The target is prephenate dehydrogenase from Gammaproteobacteria: MNDTQRQTVLAHLRDSLKAAYQQALDADTRLDALASENLAQFESVLKTGSGFTVEAVRFKPYVEELGQDLVALEASEAFAADLEPLARKLALLLQTLARFKATA

The starting nanobody, numbered sequentially along its chain, is: QVQLVESGGGVVQPGRSLRLSCAASGFTFGGMEMGWYRQAPGKQRELVASIMTGNDLIAYADSVKGRFTISRDNSKNTMYLQMNSLKPEDTAVYYCAKRDPENWSPDFDYWGQGTQVTVSS

Co-folded model of the target and the binder:
């Protein structure tokens, strides 16, 4: 992958992660509201085996892990190999956020 | 020892601008979530804008999108909130806040003392 292709991929990932951060903020605000009214019981928002090292009852910690992964990818000597798990985790998080918004 | 000190508040007319500063000491920016919150009299504290300083991901409350801009200057260890097109409903005490990495409790770990912003004719 040449440097132009790498920068294009990084730009798309950054845009997606920016969207994920905003969606996570909105989702976590709703989860906080549900918790304050005793209207929800909280489990980790992503199941074990998701590829994330974090396990949390809010969405923002997952965005933070992906943010750290993106910084590492920018400095990576194995770009394609490091890209795949980041992309998979990001897609899963975005799908989970979309489902949460639809059912909330 | 972590300290956050807000400045830049004041009394302004609707439609004017203010720039708030949050001077940080006791840590350097990196790998943490910081944000601006506000509390109007008789209301609950609400998020205005937040930033993950390790990767500069930014989010805004709907009520301020397009009018407010969060930024930071690492050389000065300072976070900013540029507030344009101010409205009377923006009147509140504004706080900066910080969460340590890996501490994902609902509350931020550190808060400043706050700076008053009043928008009135």

All structures and outcomes below come from computation, and none has been checked in the laboratory.

## Candidate 1

What does Ser50→Thr/Arg99→Met do to the starting nanobody?

Computed binding goes down, so the start remains the parent, the design on which the next candidate is built. In it, Ser50 of CDR2 hydrogen-bonds to target Tyr21, while Arg99 of CDR3 lies near the like-charged target Lys60. The candidate cannot be placed reliably on the target, and either substitution could be responsible.

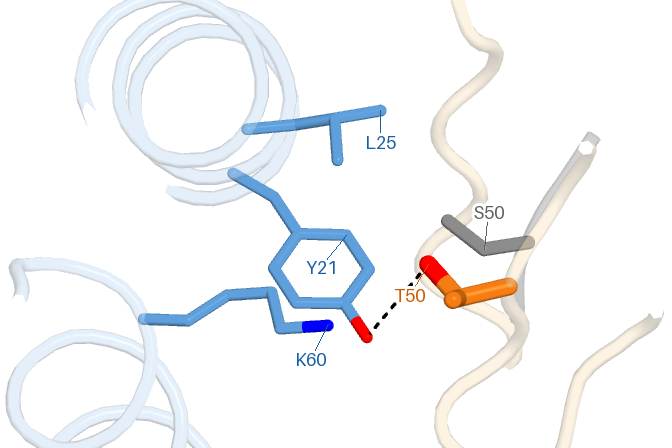
Ser50→Thr, with the old side chain in gray, the new one in orange, and target Tyr21, Leu25 and Lys60 in blue. Dashes in these pictures mark polar contacts in a single prediction; a bond that most other predictions lack is treated as absent in the text.

## Candidate 2

How does the CDR2 pair Met52→Ile/Ala59→Asn compare with the parent?

It ranks far lower and is dropped. Met52 rests against target Tyr21, Val63 and Glu64, and Ala59 against target Tyr21 and Gln22. A branched residue at 52 or a larger, polar one at 59 may disturb the fit around Tyr21, but the new pose is too uncertain to tell.

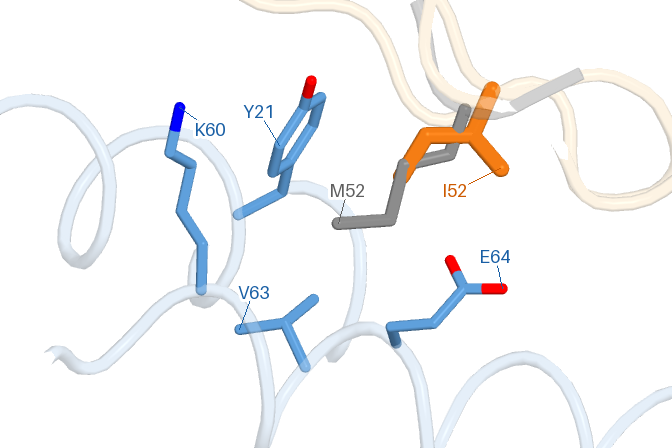
Met52→Ile, laid onto the parent's pose, beside target Tyr21, Val63 and Glu64.

## Candidate 3

What follows from Glu33→Ala in CDR1?

The substitution is predicted to be very harmful, and Glu33 stays. The glutamate forms a salt bridge with target Lys60, lies against that lysine and hydrogen-bonds to target Tyr21. Alanine's methyl group can make neither polar interaction, which probably explains why no convincing complex emerges.

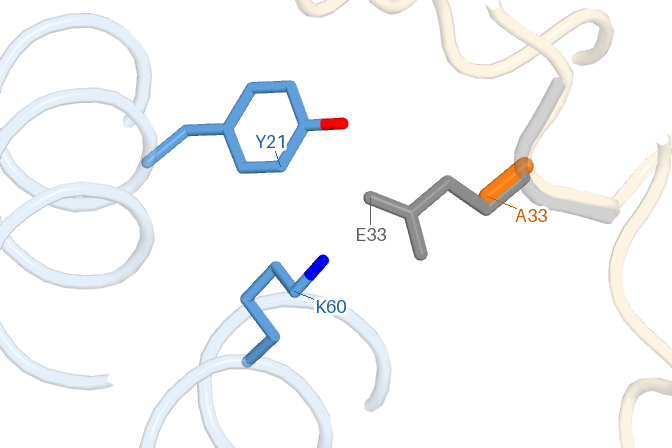
Glu33→Ala, laid onto the parent's pose, with target Tyr21 and Lys60.

## Candidate 4

Which way does Gly31→Met/Asn55→Ile move computed binding?

It goes up, and this candidate becomes the parent. In CDR1, Gly31 only grazes target Glu64, whereas methionine reaches Gly67 and Gln68 on the target helix. In CDR2, Ile55 retains the backbone hydrogen bond to target Arg14 and also settles against Gly67. A glycine leaves room on a helix surface, and covering it with nonpolar side chains plausibly helps, though neither substitution can be credited alone.

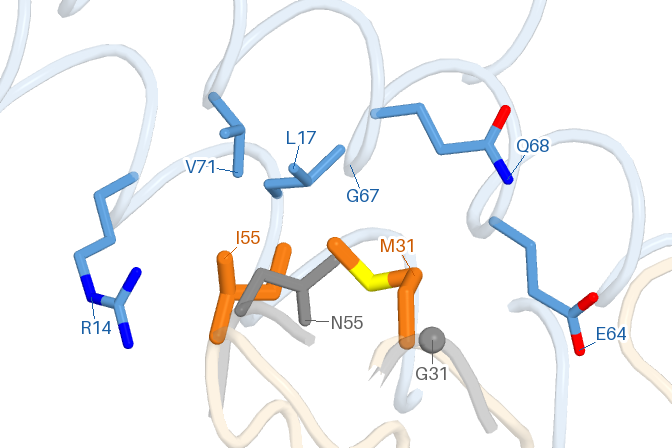
Gly31→Met/Asn55→Ile among target Arg14, Glu64, Gly67 and Gln68.

## Candidate 5

Where does Ile58→Thr in CDR2 place the design?

It ranks far higher, and Thr58 is carried forward. Isoleucine only brushes target Tyr21 and Gln22, and threonine only brushes Tyr21. These contacts do not explain so large a gain.

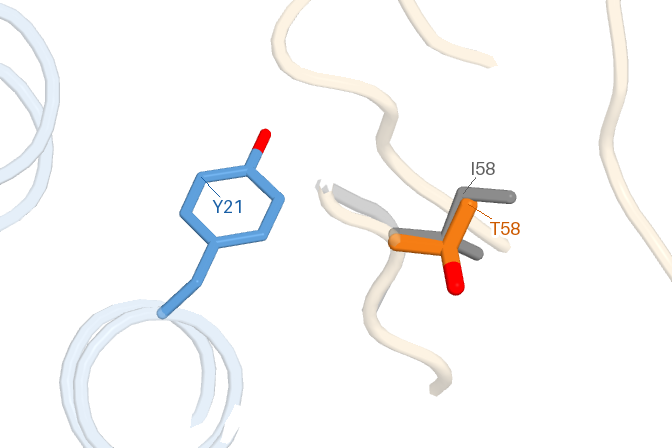
Ile58→Thr near target Tyr21.

## Candidate 6

What is the effect of Met52→Ile by itself?

The predicted effect is negative, so the parent stands. Met52 now lies against target Tyr21 and Glu64, and isoleucine touches both as well as Val63. Elsewhere, binder Met31 reaches target Val71 and binder Glu33 hydrogen-bonds to Tyr21, but binder Ser50 and Trp104 lose their packing on target Tyr21 and Glu55, respectively. Branching close to the backbone may shift how the nanobody sits.

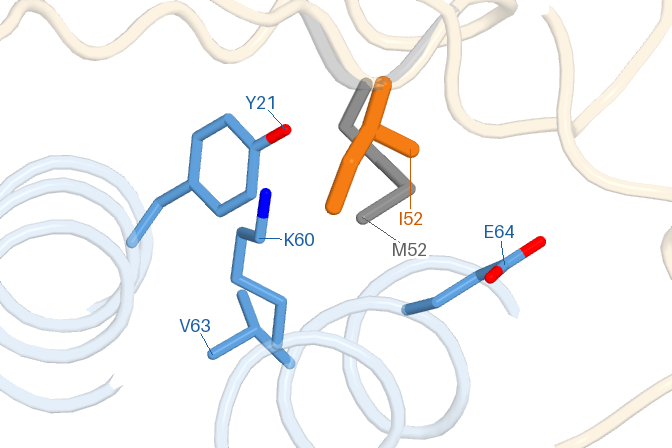
Met52→Ile with target Tyr21, Lys60, Val63 and Glu64.

## Candidate 7

How does Ile55→Leu/Thr58→Tyr fare?

Computed binding goes down sharply, and neither substitution is kept. Leu55 preserves the contacts with target Arg14 and Gly67 and adds Val71, while Tyr58 merely skims target Tyr21 and Gln22. Binder Met31, Ser50 and Pro106 lose packing on target Gly67, Tyr21 and Val57, respectively. Given candidate 5, giving up Thr58 may account for much of the drop, but the pair does not isolate it.

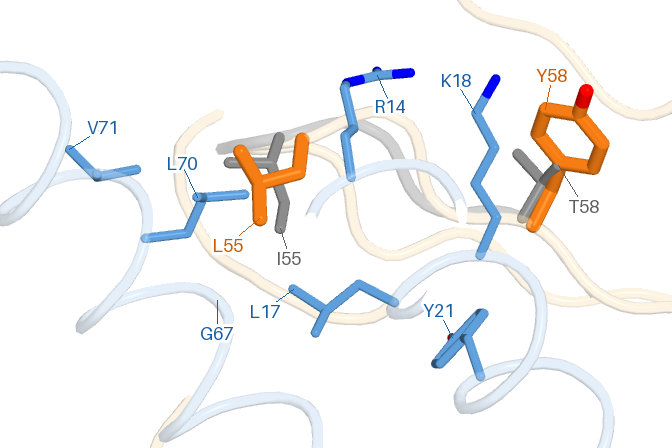
Ile55→Leu/Thr58→Tyr alongside target Arg14, Tyr21, Gly67 and Val71.

## Candidate 8

What happens with Ile55→Thr/Ala59→Gly?

The candidate ranks lower and is set aside. Thr55 still meets target Gly67 but lacks the backbone hydrogen bond to target Arg14. Ala59 nestles among target Tyr21, Gln22 and Leu25, which glycine, with no methyl group, hardly reaches. Binder Trp104 also loses its packing on target Glu55. Looser contact at either substituted position could explain the result.

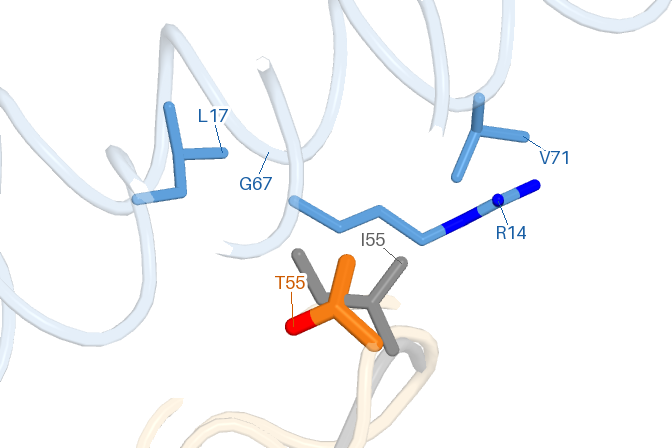
Ile55→Thr beside target Arg14, Leu17, Gly67 and Val71.

## Candidate 9

How does the parent respond to Leu57→Lys/Ala59→Gly?

The predicted effect is strongly negative, and the parent is retained. Leu57 in CDR2 covers target Leu17, Lys18 and Tyr21. Lysine would bring a positive charge to this largely nonpolar patch, next to another lysine, while glycine again removes the methyl at 59. This is an inference, since the candidate has no dependable bound structure.

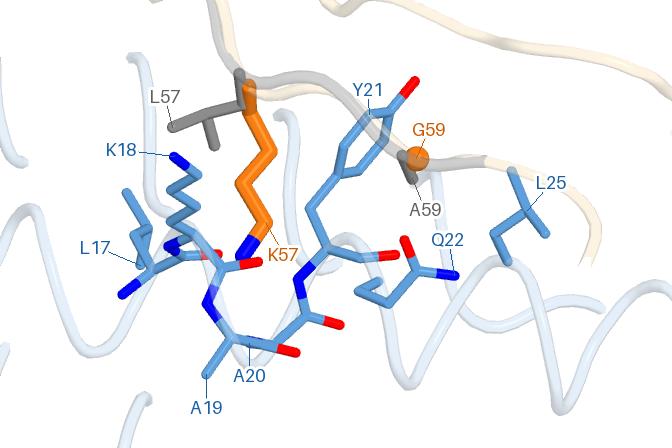
Leu57→Lys/Ala59→Gly, laid onto the parent's pose, with target Leu17, Lys18, Tyr21, Gln22 and Leu25.

## Candidate 10

Where does Met52→Arg/Leu57→Tyr rank?

It ranks far lower and goes no further. Met52 and Leu57 both press on target Tyr21 in the parent, and the candidate finds no well-defined position on the target. Arginine could in principle pair with target Glu64, but target Lys60 is also nearby. Charge at 52, bulk at 57 or both may spoil the nonpolar packing.

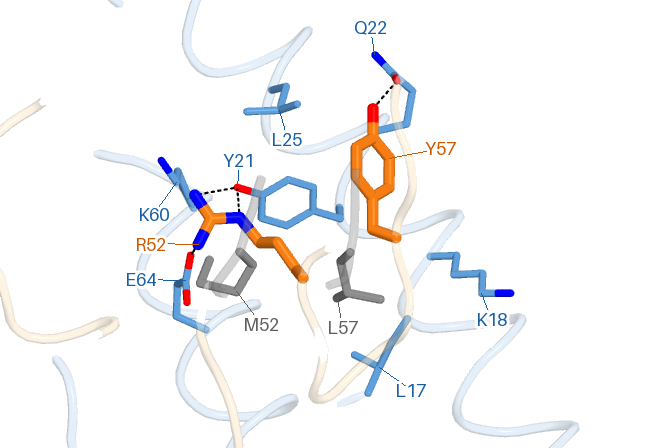
Met52→Arg/Leu57→Tyr among target Leu17, Lys18, Tyr21, Lys60 and Glu64.

## Candidate 11

What does Met31→Ser/Ile55→Arg do?

The pair is predicted to be very harmful and is discarded. Serine gives up methionine's contacts with target Gly67 and Gln68 and only grazes Glu64. Arg55 stays against Gly67 and hydrogen-bonds to its backbone, but loses the bond to target Arg14. Binder Glu33 gains a hydrogen bond to target Tyr21, while binder Ser50, Trp104 and Pro106 each lose some packing. The new polar bonds apparently cannot make up for these losses.

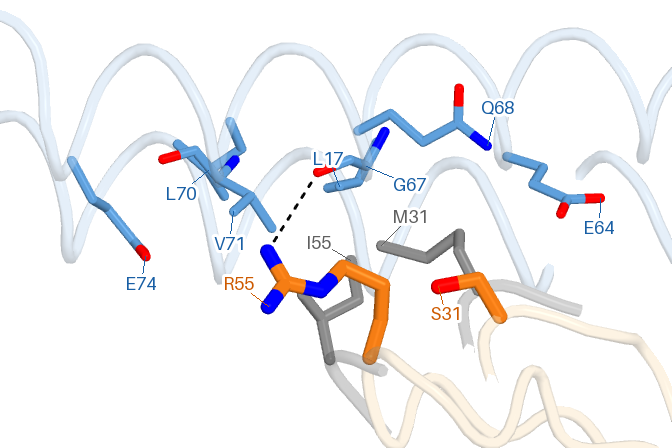
Met31→Ser/Ile55→Arg near target Glu64, Gly67, Gln68 and Val71.

## Candidate 12

What comes of Met52→Leu/Trp104→Thr?

The pair is predicted to be helpful and gives the new parent. Leu52 keeps methionine's packing on target Tyr21 and Glu64 and adds a backbone hydrogen bond to Tyr21. In CDR3, Trp104 spreads over target Thr53, Val54, Glu55 and Pro61, whereas the smaller threonine meets Val54 and Ala56 in the target loop.

Binder Ile55 and Pro106 lose packing on target Gly67 and Val57, respectively, and binder Glu33 comes near the like-charged target Glu64. A better fit at Tyr21 or at the loop may outweigh these costs, but the two contributions cannot be separated.

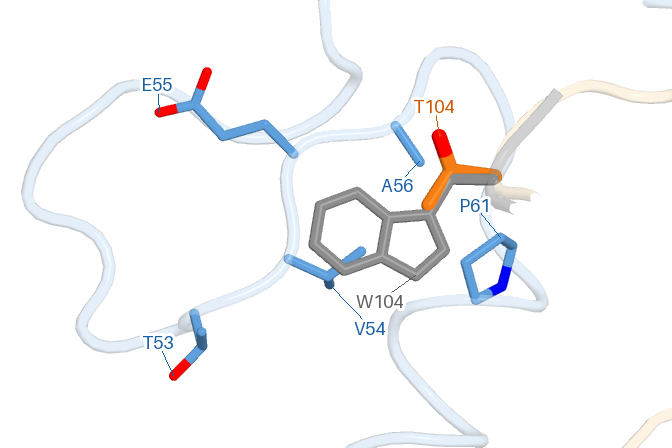
Trp104→Thr with target Thr53, Val54, Glu55, Ala56 and Pro61.

## Candidate 13

How does Glu33→Arg affect computed binding?

It goes down steeply, so glutamate remains. Arginine might seem to suit nearby target Glu64, but it would replace the salt bridge to target Lys60 with repulsion, and no reliable pose is found. Together with the alanine result, this suggests that the pairing with Lys60 matters more than the like charge at Glu64.

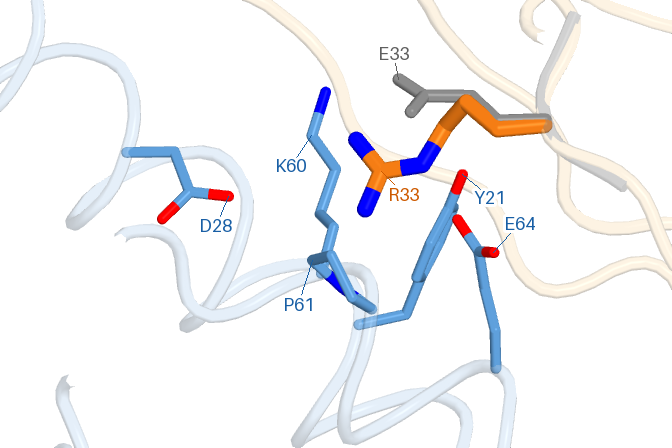
Glu33→Arg, laid onto the parent's pose, near target Tyr21, Lys60 and Glu64.

## Candidate 14

How does Met31→Thr compare with the parent?

It ranks lower, and Met31 is kept. Methionine spans target Gly67 and Gln68, while threonine reaches only Gln68. At target Tyr21, binder Glu33 gains a hydrogen bond and binder Ser50 loses packing. Threonine is probably too short to cover this stretch of helix.

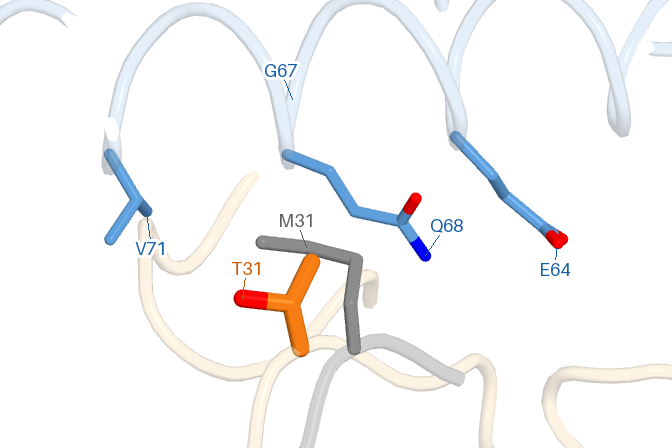
Met31→Thr beside target Glu64, Gly67, Gln68 and Val71.

## Candidate 15

What is the result of Ile51→Val/Arg99→Leu?

The predicted effect is negative, leaving the parent in place. Either residue at CDR2 position 51 makes only glancing contact with target Tyr21. Arg99, however, forms a salt bridge with target Glu64 in this parent, and leucine makes no lasting contact. Binder Ser50 also loses packing on Tyr21. The missing salt bridge is a plausible cause, though valine may contribute.

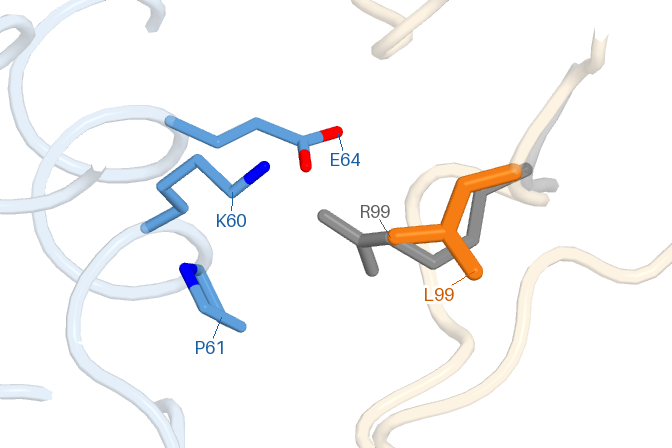
Arg99→Leu with target Lys60, Pro61 and Glu64.

## Candidate 16

What does Leu57→Thr/Ala59→Asn bring?

Computed binding goes far down, and the pair is dropped. In the parent, Leu57 and Ala59 together line the target helix at Leu17, Lys18, Tyr21, Gln22 and Leu25. Threonine offers less nonpolar surface, and asparagine may crowd the space that alanine fills. The candidate's placement is too uncertain to confirm either idea.

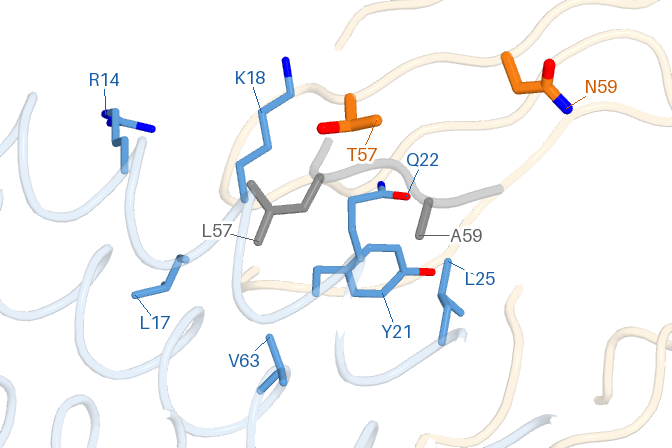
Leu57→Thr/Ala59→Asn along target Leu17, Lys18, Tyr21, Gln22 and Leu25.

## Candidate 17

How does the design fare with Met31→Tyr/Asp56→Asn?

It ranks lower and is not adopted. Tyr31 covers target Gly67 and Gln68 as methionine does, and adds a hydrogen bond to the Gln68 backbone. Neither residue at CDR2 position 56 contacts the target consistently. Binder Glu33 gains a hydrogen bond to target Tyr21 and binder Ile55 regains Gly67, while binder Ser50 loses packing on Tyr21. The contacts offer no clear reason for the decline.

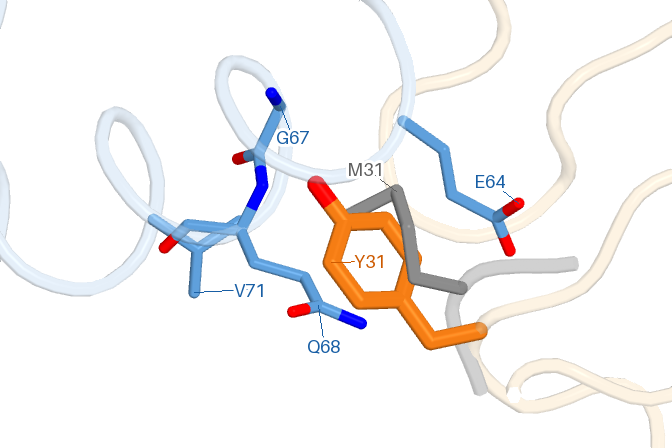
Met31→Tyr near target Glu64, Gly67, Gln68 and Val71.

## What this target wants from a binder

Candidate 12 is the best design overall and ranks far higher than the start. It carries Gly31→Met/Met52→Leu/Asn55→Ile/Ile58→Thr/Trp104→Thr, and its interface is predicted with confidence.

Its sequence is: QVQLVESGGGVVQPGRSLRLSCAASGFTFGMMEMGWYRQAPGKQRELVASILTGIDLTAYADSVKGRFTISRDNSKNTMYLQMNSLKPEDTAVYYCAKRDPENTSPDFDYWGQGTQVTVSS

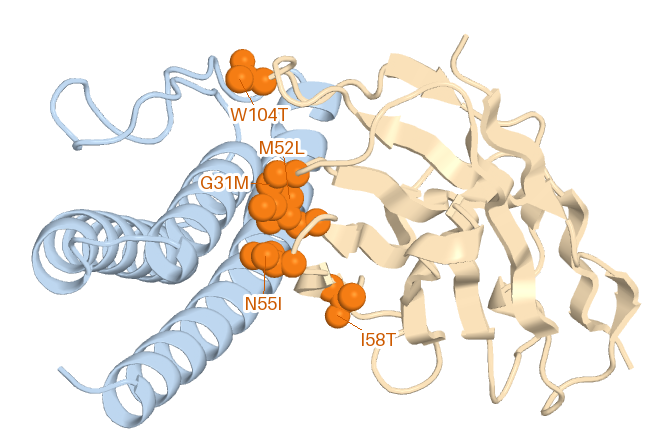
The whole complex, with the target in pale blue, the binder in pale orange and the side chains that differ from the start as orange spheres.

The predictions favor close, mostly nonpolar packing around target Tyr21, supplied by binder Leu52, Leu57 and the small Ala59, with a hydrogen bond from Ser50. They also favor complementary charges, with binder Glu33 facing target Lys60 and binder Arg99 facing target Glu64. Near target Gly67 and Gln68, the preferred binder residues are a long, flexible methionine at 31 and isoleucine at 55, which keeps a backbone hydrogen bond to target Arg14.

Threonine is strongly favored at binder position 58, for reasons the contacts do not reveal, while Thr104 and Leu52 are supported only as a pair. Framework residues Leu47, Tyr60 and Lys65 add modelled contacts with target Leu25, Gln22 and Asp26, respectively, but no candidate tests them.

The predictions argue against removing or reversing the binder's charge at 33, and against isoleucine at 52 or threonine at 31. On the weaker evidence of paired substitutions, they also disfavor charged, polar or bulky replacements at 52 and 57, glycine or asparagine at 59, and nonpolar residues at 99.